# Designing a nanobody against coenzyme PQQ synthesis protein D

The starting design is a 122-residue nanobody that sits mainly against helices of its target, coenzyme PQQ synthesis protein D from Eubacteriales. All structures and binding outcomes here are computed predictions, not measurements.

Target: MKIKEGFILRKIAGEDIVVPIGNNIADFNGVIRLNESAGFLWKTLQEEISKEDLISSLIKEYEIDETLATKDVEGFLSILEEHKAIEGI

Starting binder: QVQLVESGGGLVQAGGSLRLSCAASGSISGIIRMGWYRQAPGKQRELVAVISRAAMIIYADSVEGRSTISSDNAKNTVYLQLSSLKPEDTAVYYCNAVKRPSPGSNQRADYWGQGTQVTVSS

Backbone model:
């Protein structure tokens, strides 16, 4: 799994703001706001990674249990998939 | 299995603000995201805002800068703060929740509230 090319990420006041560019503008009609943990998931998905490894990375970074990390990752991926922002899913 | 109860709708003057609330109850442990949609008379239902449990938020372009979605995970409640309201924001606002599919099923479970009316007068 990997986030598609064509997004610009900026950090503003502790939040990450993501804006689509190029071909993604037509498929993505909104503005993404990411808190720190969602920003971590976004940055981690800039390279090819499995769902299992993404969950493990979140557990390691934030020291949260697997059940919570799984829900966080699945919710995050479901939004990306619906808005056509992710490939290899 | 999941009950969603919206509140906070009503009549408001243009330029005003409203805070909508949606409380989830029942079999809520599998909810992975919640959101707000709206439907104006004679129009299709459209996204307003969605938030995941990891606090990824998407706002529709039509409400960017005039709405804020937030969640209280302890209460399983999401809020939509609407500001600088315009007559074109008049609609029924629906809360939505999505649960992860059960093992061995491809069916996503979407749950909807009954809706709350927002009316913006000029």
């Amino acid at each position: 799994m990997k986030i598609k090319e064509g997004f610009i990420l900026r950090k503003i006041a502790g939040e990450d703001i993501v804006v689509p560019i190029g071909n993604n503008i037509a498929d993505f009609n909104g503005v993404i706001r990411l808190n720190e943990s969602a920003g971590f998931l976004w940055k981690t998905l800039q390279e090819e990674i499995s769902k299992e490894d993404l969950i493990s990375s979140l557990i390691k970074e934030y020291e949260i249990d697997e059940t919570l990390a799984t829900k966080d990752v699945e919710g995050f991926l479901s939004i990306l998939e619906e808005h056509k922002a992710i490939e290899g899913i | 299995q999941v009950q969603l109860v919206e509140s906070g709708g009503g009549l408001v003057q243009a330029g005003g603000s409203l805070r909508l609330s949606c409380a989830a109850s029942g079999s809520i442990s599998g909810i992975i995201r919640m959101g707000w949609y709206r439907q104006a008379p004679g129009k299709q239902r459209e996204l307003v805002a969605v938030i995941s449990r990891a606090a990824m938020i998407i706002y529709a372009d039509s409400v960017e800068g005039r709405s804020t979605i937030s969640s209280d995970n302890a209460k399983n409640t999401v809020y939509l703060q609407l500001s600088s309201l315009k007559p074109e924001d008049t609609a029924v606002y629906y809360c939505n929740a999505v649960k992860r599919p059960s093992p061995g099923s491809n069916q996503r479970a979407d749950y909807w509230g009954q809706g709350t009316q927002v009316t913006v007068s000029s």

Numbering is sequential along each chain, not by an antibody scheme. In CDR2, binder V50 and I58 rest on target I79, M56 on A38 and F76, R53 on K71, A54 on D72, and Y59 on R33. In CDR1, binder S29 hydrogen-bonds through backbone to target K71, I32 covers E74 and G75, and R33 touches I79 and forms a salt bridge with E82. Binder R100 in CDR3 pairs with target E74.

Each mutant is made from, and compared with, the incumbent, the best design so far.

## R108K

Q: Does R108K reduce predicted binding to the target?

A: No, predicted binding holds. Binder R108 in CDR3 only grazes target E82, and lysine makes no lasting contact, so little seems at stake. The starting design remains the incumbent.

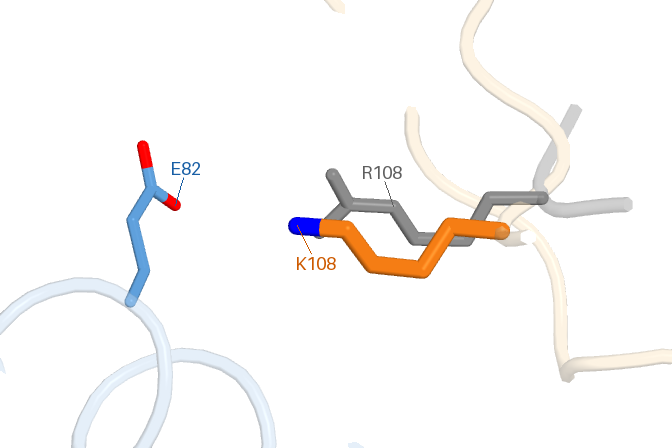
R108K beside target E82, with the old side chain gray, the new one orange and target residues blue. Only one of the repeated predictions is pictured each time, with dashes for its possible hydrogen bonds; only those that persist from model to model count as bonds in the text.

## M56F

Q: Please excuse the basic question, but what does M56F do to predicted affinity?

A: It reduces it, so M56 stays. This CDR2 methionine lies against target A38 and F76, whereas the mutant cannot be placed reliably. A rigid ring may not fit where a flexible chain does.

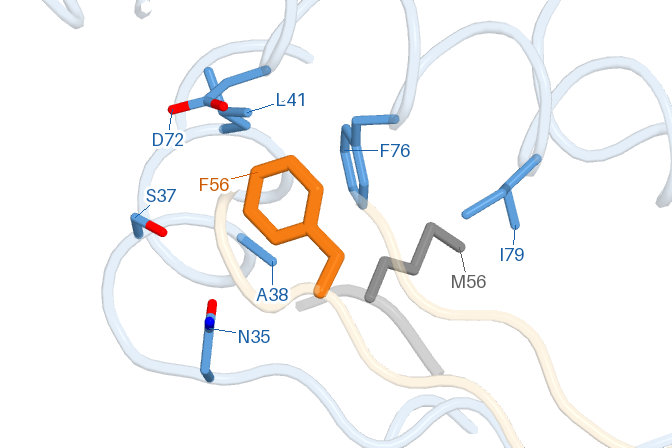
M56F with target residues including A38, F76 and I79.

## S52E

Q: Statement: S52E would impair recognition of the target. True?

A: True, recognition is predicted to suffer, and serine is kept. Binder S52 in CDR2 has no persistent contact, yet glutamate leaves the binding position uncertain. A longer, charged side chain is plausibly hard to accommodate here.

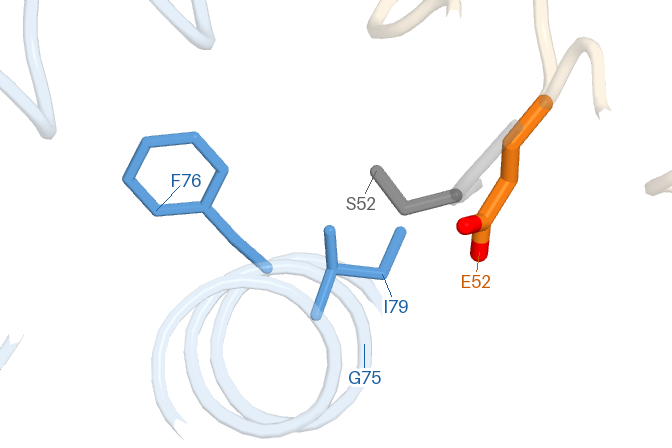
S52E with target G75, F76 and I79.

## A55G

Q: What is the net effect on binding when the incumbent is altered to give the A55G mutant?

A: A large predicted gain, making this the new incumbent. Binder A55 in CDR2 merely brushes target N35, while glycine forms a backbone-to-backbone hydrogen bond with it. Binder R53 gains packing and a salt bridge with target D72, and binder R33 bonds to the backbone of target S78. Glycine's flexibility probably lets the loop settle closer.

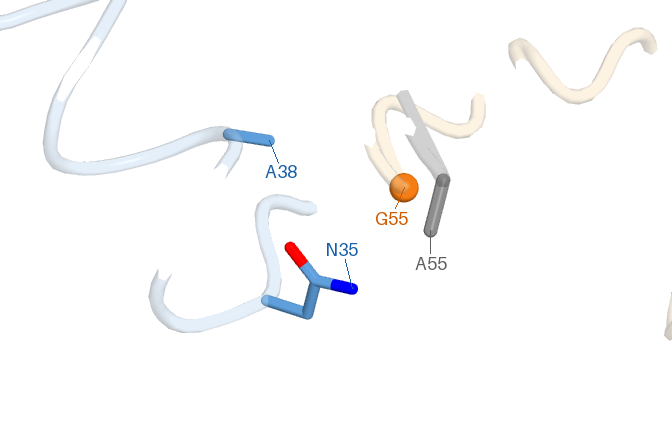
A55G with target N35 and A38.

## I57T

Q: For my report I need a short answer, if you would be so kind: what is the expected effect of I57T?

A: It is expected to diminish binding, so I57 stays. Both residues at this CDR2 position make the same backbone hydrogen bond with target R33, leaving the loss unexplained by the contacts.

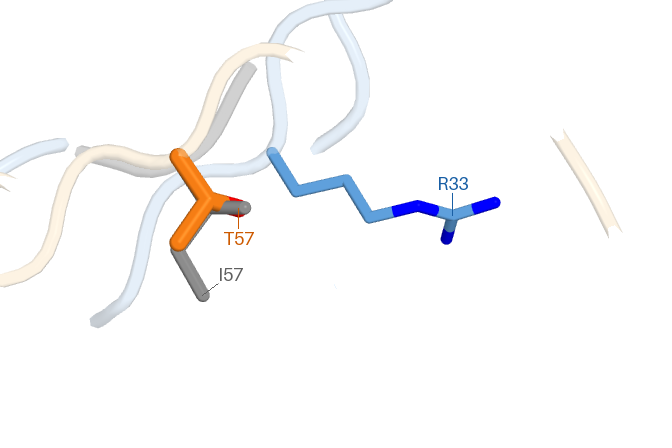
I57T with target R33.

## S52A

Q: What happens to binding in the S52A mutant?

A: It is predicted to stay put, and the incumbent stands. Binder S52 now rests on target G75; alanine lightly touches G75 and I79. Binder R33 loses a hydrogen bond to target S78, and binder I58 leaves target H83, at no evident cost. Taken with S52E, this suggests that smallness matters more than the hydroxyl.

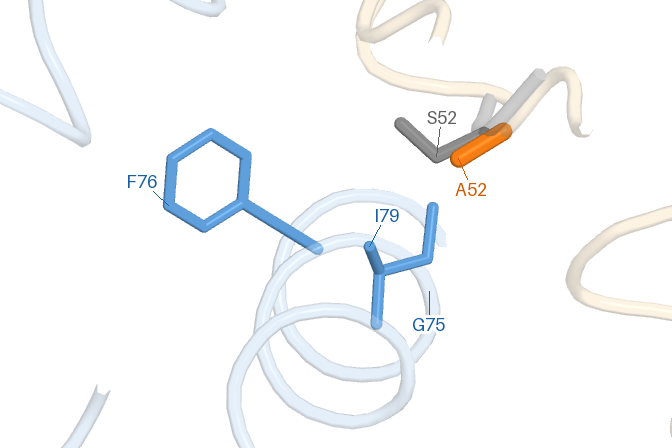
S52A with target G75, F76 and I79.

## G104R

Q: Does G104R reduce predicted binding?

A: No, it holds in the model. Neither residue at this CDR3 position keeps contact with the target, so the added charge apparently finds no partner. The substitution is not adopted.

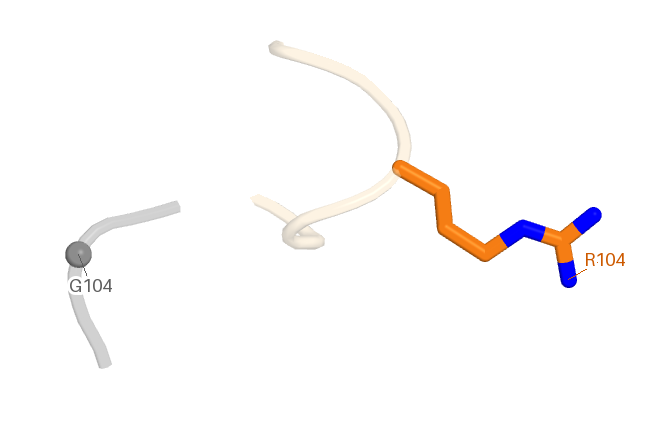
G104R, with the old binder overlaid on the new pose and no target residue near enough to draw.

## R53H

Q: What does R53H do to predicted affinity?

A: It leaves it about the same, and R53 stays. This CDR2 arginine lies against target K71 and D72, forming a salt bridge with the latter. Histidine touches L68 and K71 and hydrogen-bonds to D72, which may compensate. Binder A54 trades its contacts with target A38 and F76 for a backbone hydrogen bond to N35, and binder R33 loses a bond to target S78.

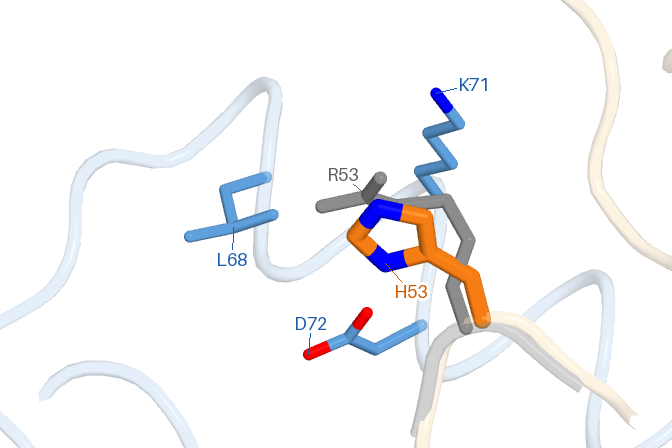
R53H with target L68, K71 and D72.

## G55D

Q: Statement: G55D would impair recognition. True?

A: True, according to the prediction, so glycine stays. A hydrogen bond to target N35 survives in altered form, but the binder shifts. Its S52 swaps target G75 for D72 and its Y37 reaches E82, while its R53 loses packing against D72 and its R33 releases the S78 backbone. With alanine also inferior, position 55 seems best without a side chain.

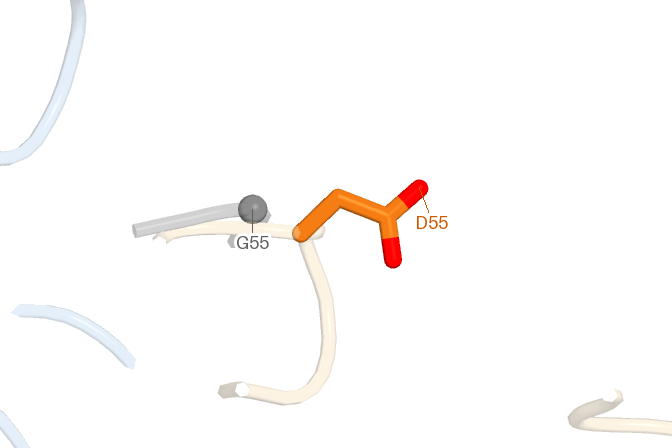
G55D, with the old binder overlaid on the new pose and no target residue near enough to draw.

## I32Q

Q: What is the net effect of giving the incumbent I32Q?

A: A net loss in predicted binding, so isoleucine is retained. Binder I32 in CDR1 spans target K71, E74 and G75. Glutamine touches and hydrogen-bonds to E74 alone, and binder R53 loses packing against target D72. The polar bond apparently cannot replace broad nonpolar coverage of the helix.

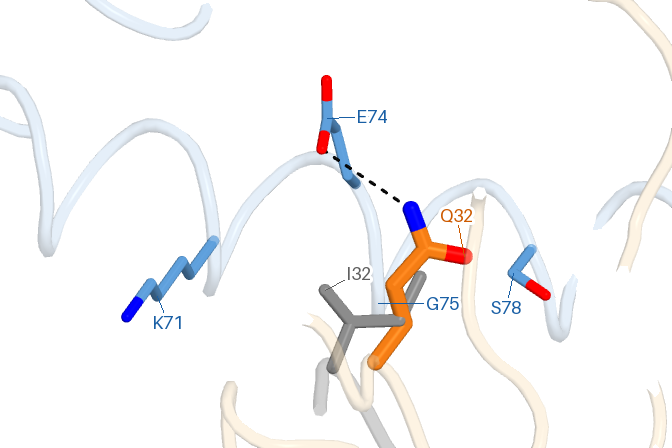
I32Q with target K71, E74, G75 and S78.

## A54I

Q: A short answer, please: what is the expected effect of A54I?

A: It is expected to enhance binding, and this mutant becomes the incumbent. Binder A54 in CDR2 touches target D72 and F76, with backbone hydrogen bonds to S37 and A38. Isoleucine contacts all of these, reaches target L41 and L58, and bonds through backbone to N35 instead. Filling this largely hydrophobic pocket seems to outweigh the loss of binder G55's bond to target N35 and of packing by binder S52 and R53.

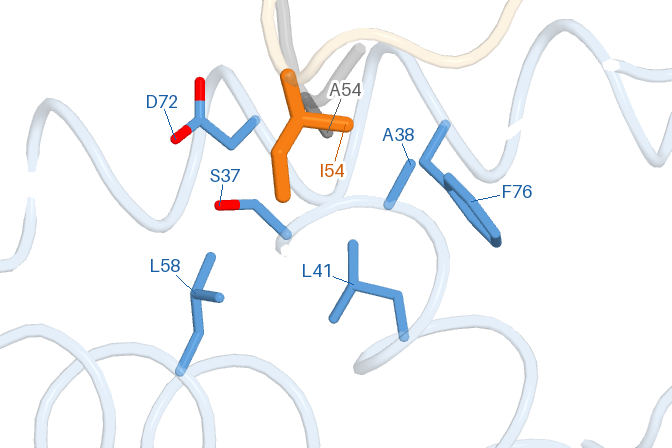
A54I with target S37, A38, L41, L58, D72 and F76.

## R33A

Q: What happens to binding in the R33A mutant?

A: It is predicted to fall sharply, so arginine stays. Binder R33 in CDR1 lies along target S78 and I79, bonds to the S78 backbone and pairs with E82. Alanine keeps only I79, and binder R100 loses its salt bridge with target E74. New hydrogen bonds from binder G104 to E74 and R108 to S78 evidently fail to replace this anchor.

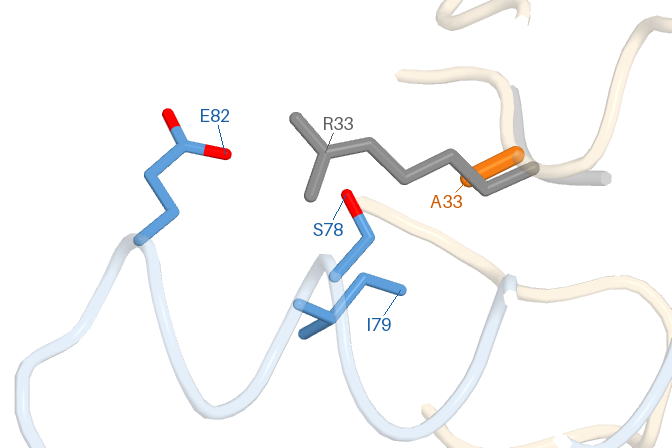
R33A with target S78, I79 and E82.

## I54T

Q: Does I54T reduce predicted binding?

A: Yes, greatly, and I54 is kept. Threonine gives up the pocket around target A38, L41, L58 and F76, instead touching L68 and hydrogen-bonding to D72. Binder D61 also loses target N29 and G30. The hydroxyl probably favors a polar partner over burial.

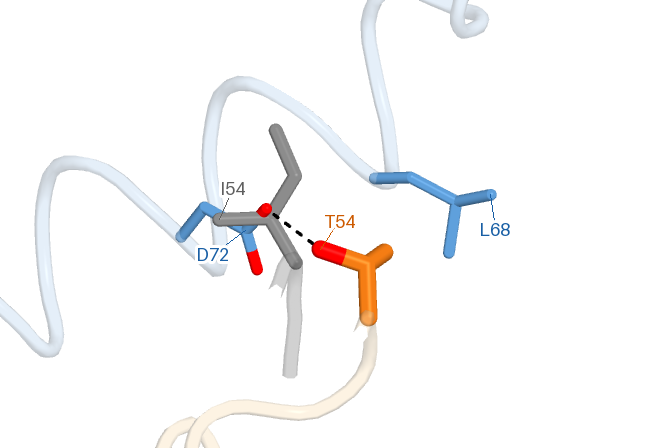
I54T with target L68 and D72, the old binder overlaid on the new pose.

## Y59L

Q: Pardon the simple question, but what does Y59L do to predicted affinity?

A: It leaves it alone, and tyrosine stays. Either residue at this CDR2 position pairs its backbone with target V31 and leans on target R33, so the ring seems dispensable.

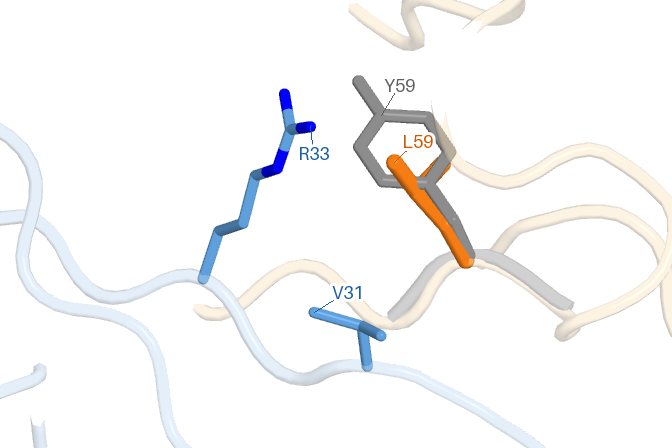
Y59L with target V31 and R33.

## I54L

Q: Statement: I54L would impair recognition. True?

A: True, poorer recognition is predicted, so the incumbent stands. Leucine keeps the bond to target N35 and touches S37, A38, L41 and D72, but misses target L58 and F76. Alongside alanine and threonine, it suggests that the pocket selects for shape as well as nonpolar bulk.

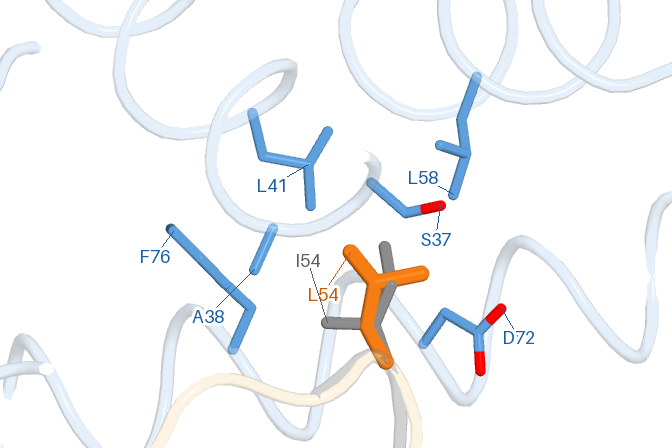
I54L with target S37, A38, L41, L58, D72 and F76.

## I58L

Q: What is the net effect of altering the incumbent to I58L?

A: A net gain in predicted binding, which is carried forward. Both residues at this CDR2 position touch target F28, I32, I79 and H83. Binder S52 regains target G75, and binder R53 no longer holds its charge close to the similarly positive target K71. Leucine may seat the loop better, though its own contacts do not explain the gain.

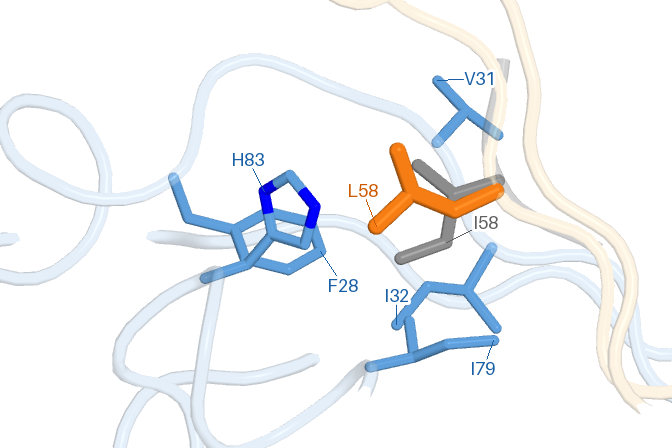
I58L with target F28, V31, I32, I79 and H83.

## Y59L on the I58L background

Q: Briefly, if you would: what is the expected effect of Y59L here?

A: It is expected to have little effect, and is not adopted. The backbone bond to target V31 and the contact with target R33 persist. Binder R53 gains target L68, while binder R33 loses packing against target S78.

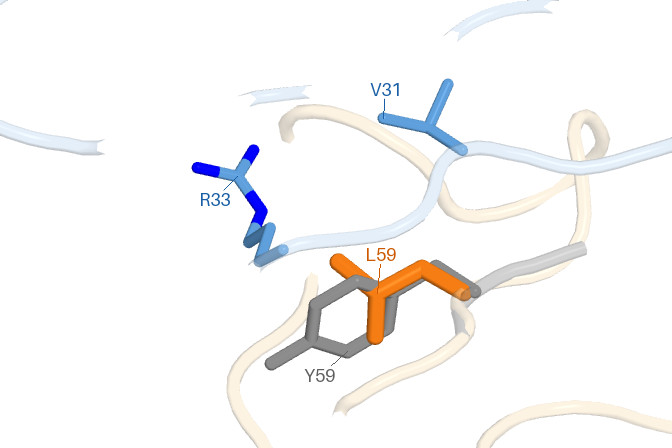
Y59L with target V31 and R33.

## R33G

Q: What happens to binding in the R33G mutant?

A: It likely goes down, by this prediction, so R33 stays. Glycine loses arginine's hold on target S78, I79 and E82. Hydrogen bonds from binder Y37 to target E82 and binder D61 to target G30 also disappear, while binder L58 reaches G30 and R108 touches E82. As with alanine, the long, positive side chain appears to be missed.

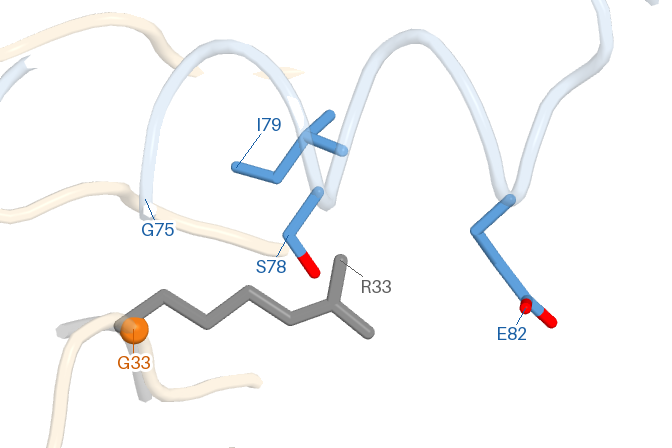
R33G with target G75, S78, I79 and E82.

## R53I

Q: Does R53I reduce predicted binding?

A: Yes, severely, and arginine remains. Binder R53 rests against target K71, whereas the mutant has no dependable placement. Since histidine was tolerated in an earlier incumbent, this spot beside target K71 and D72 may need a polar side chain.

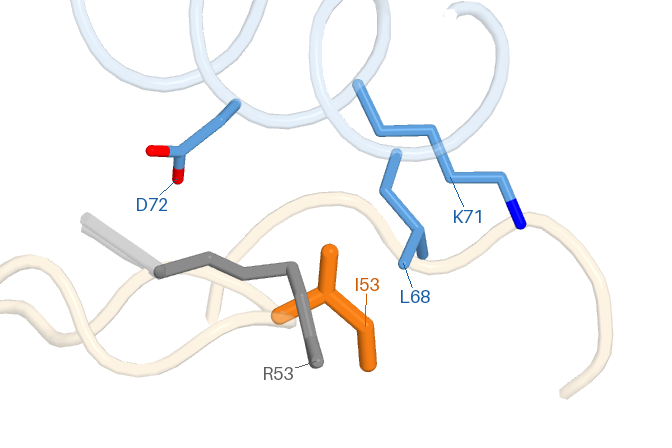
R53I with target L68, K71 and D72.

## The best design and what the target wants

The best design is A54I/A55G/I58L, predicted to bind far better than the start, with a confidently modelled interface.

Final binder: QVQLVESGGGLVQAGGSLRLSCAASGSISGIIRMGWYRQAPGKQRELVAVISRIGMILYADSVEGRSTISSDNAKNTVYLQLSSLKPEDTAVYYCNAVKRPSPGSNQRADYWGQGTQVTVSS

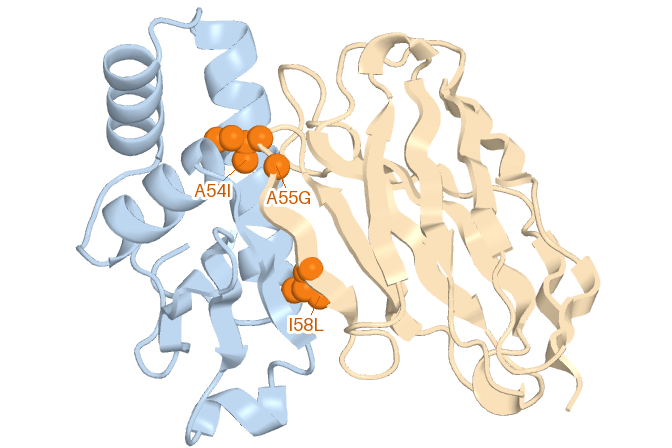
The final complex, with the target pale blue, the binder pale orange and the side chains that differ from the start as orange spheres.

The predictions favor a hydrophobic core built from CDR2. Binder I54 fills the pocket around target A38, L41, L58 and F76, beside a flexible G55. Binder M56 meets target I32, L34, F76, I79 and L80, and binder L58 covers target F28, I32, I79 and H83. Binder I57 and Y59 pair their backbones with the target's strand; isoleucine is preferred to threonine at 57, while 59 also accepts leucine.

Around this core, the predictions favor a nonpolar binder I32 against the helix and arginine at binder 33 to hold target S78 and E82, with binder R100 pairing with target E74. Binder position 52 does best small, and 53 polar. The substitutions tried at 104 and 108 matter little.

The changes to avoid in the binder, on these predictions, are shortening R33, putting glutamine at 32, glutamate at 52, isoleucine at 53 or phenylalanine at 56, giving 55 a side chain, and replacing I54 with a smaller, polar or differently branched residue.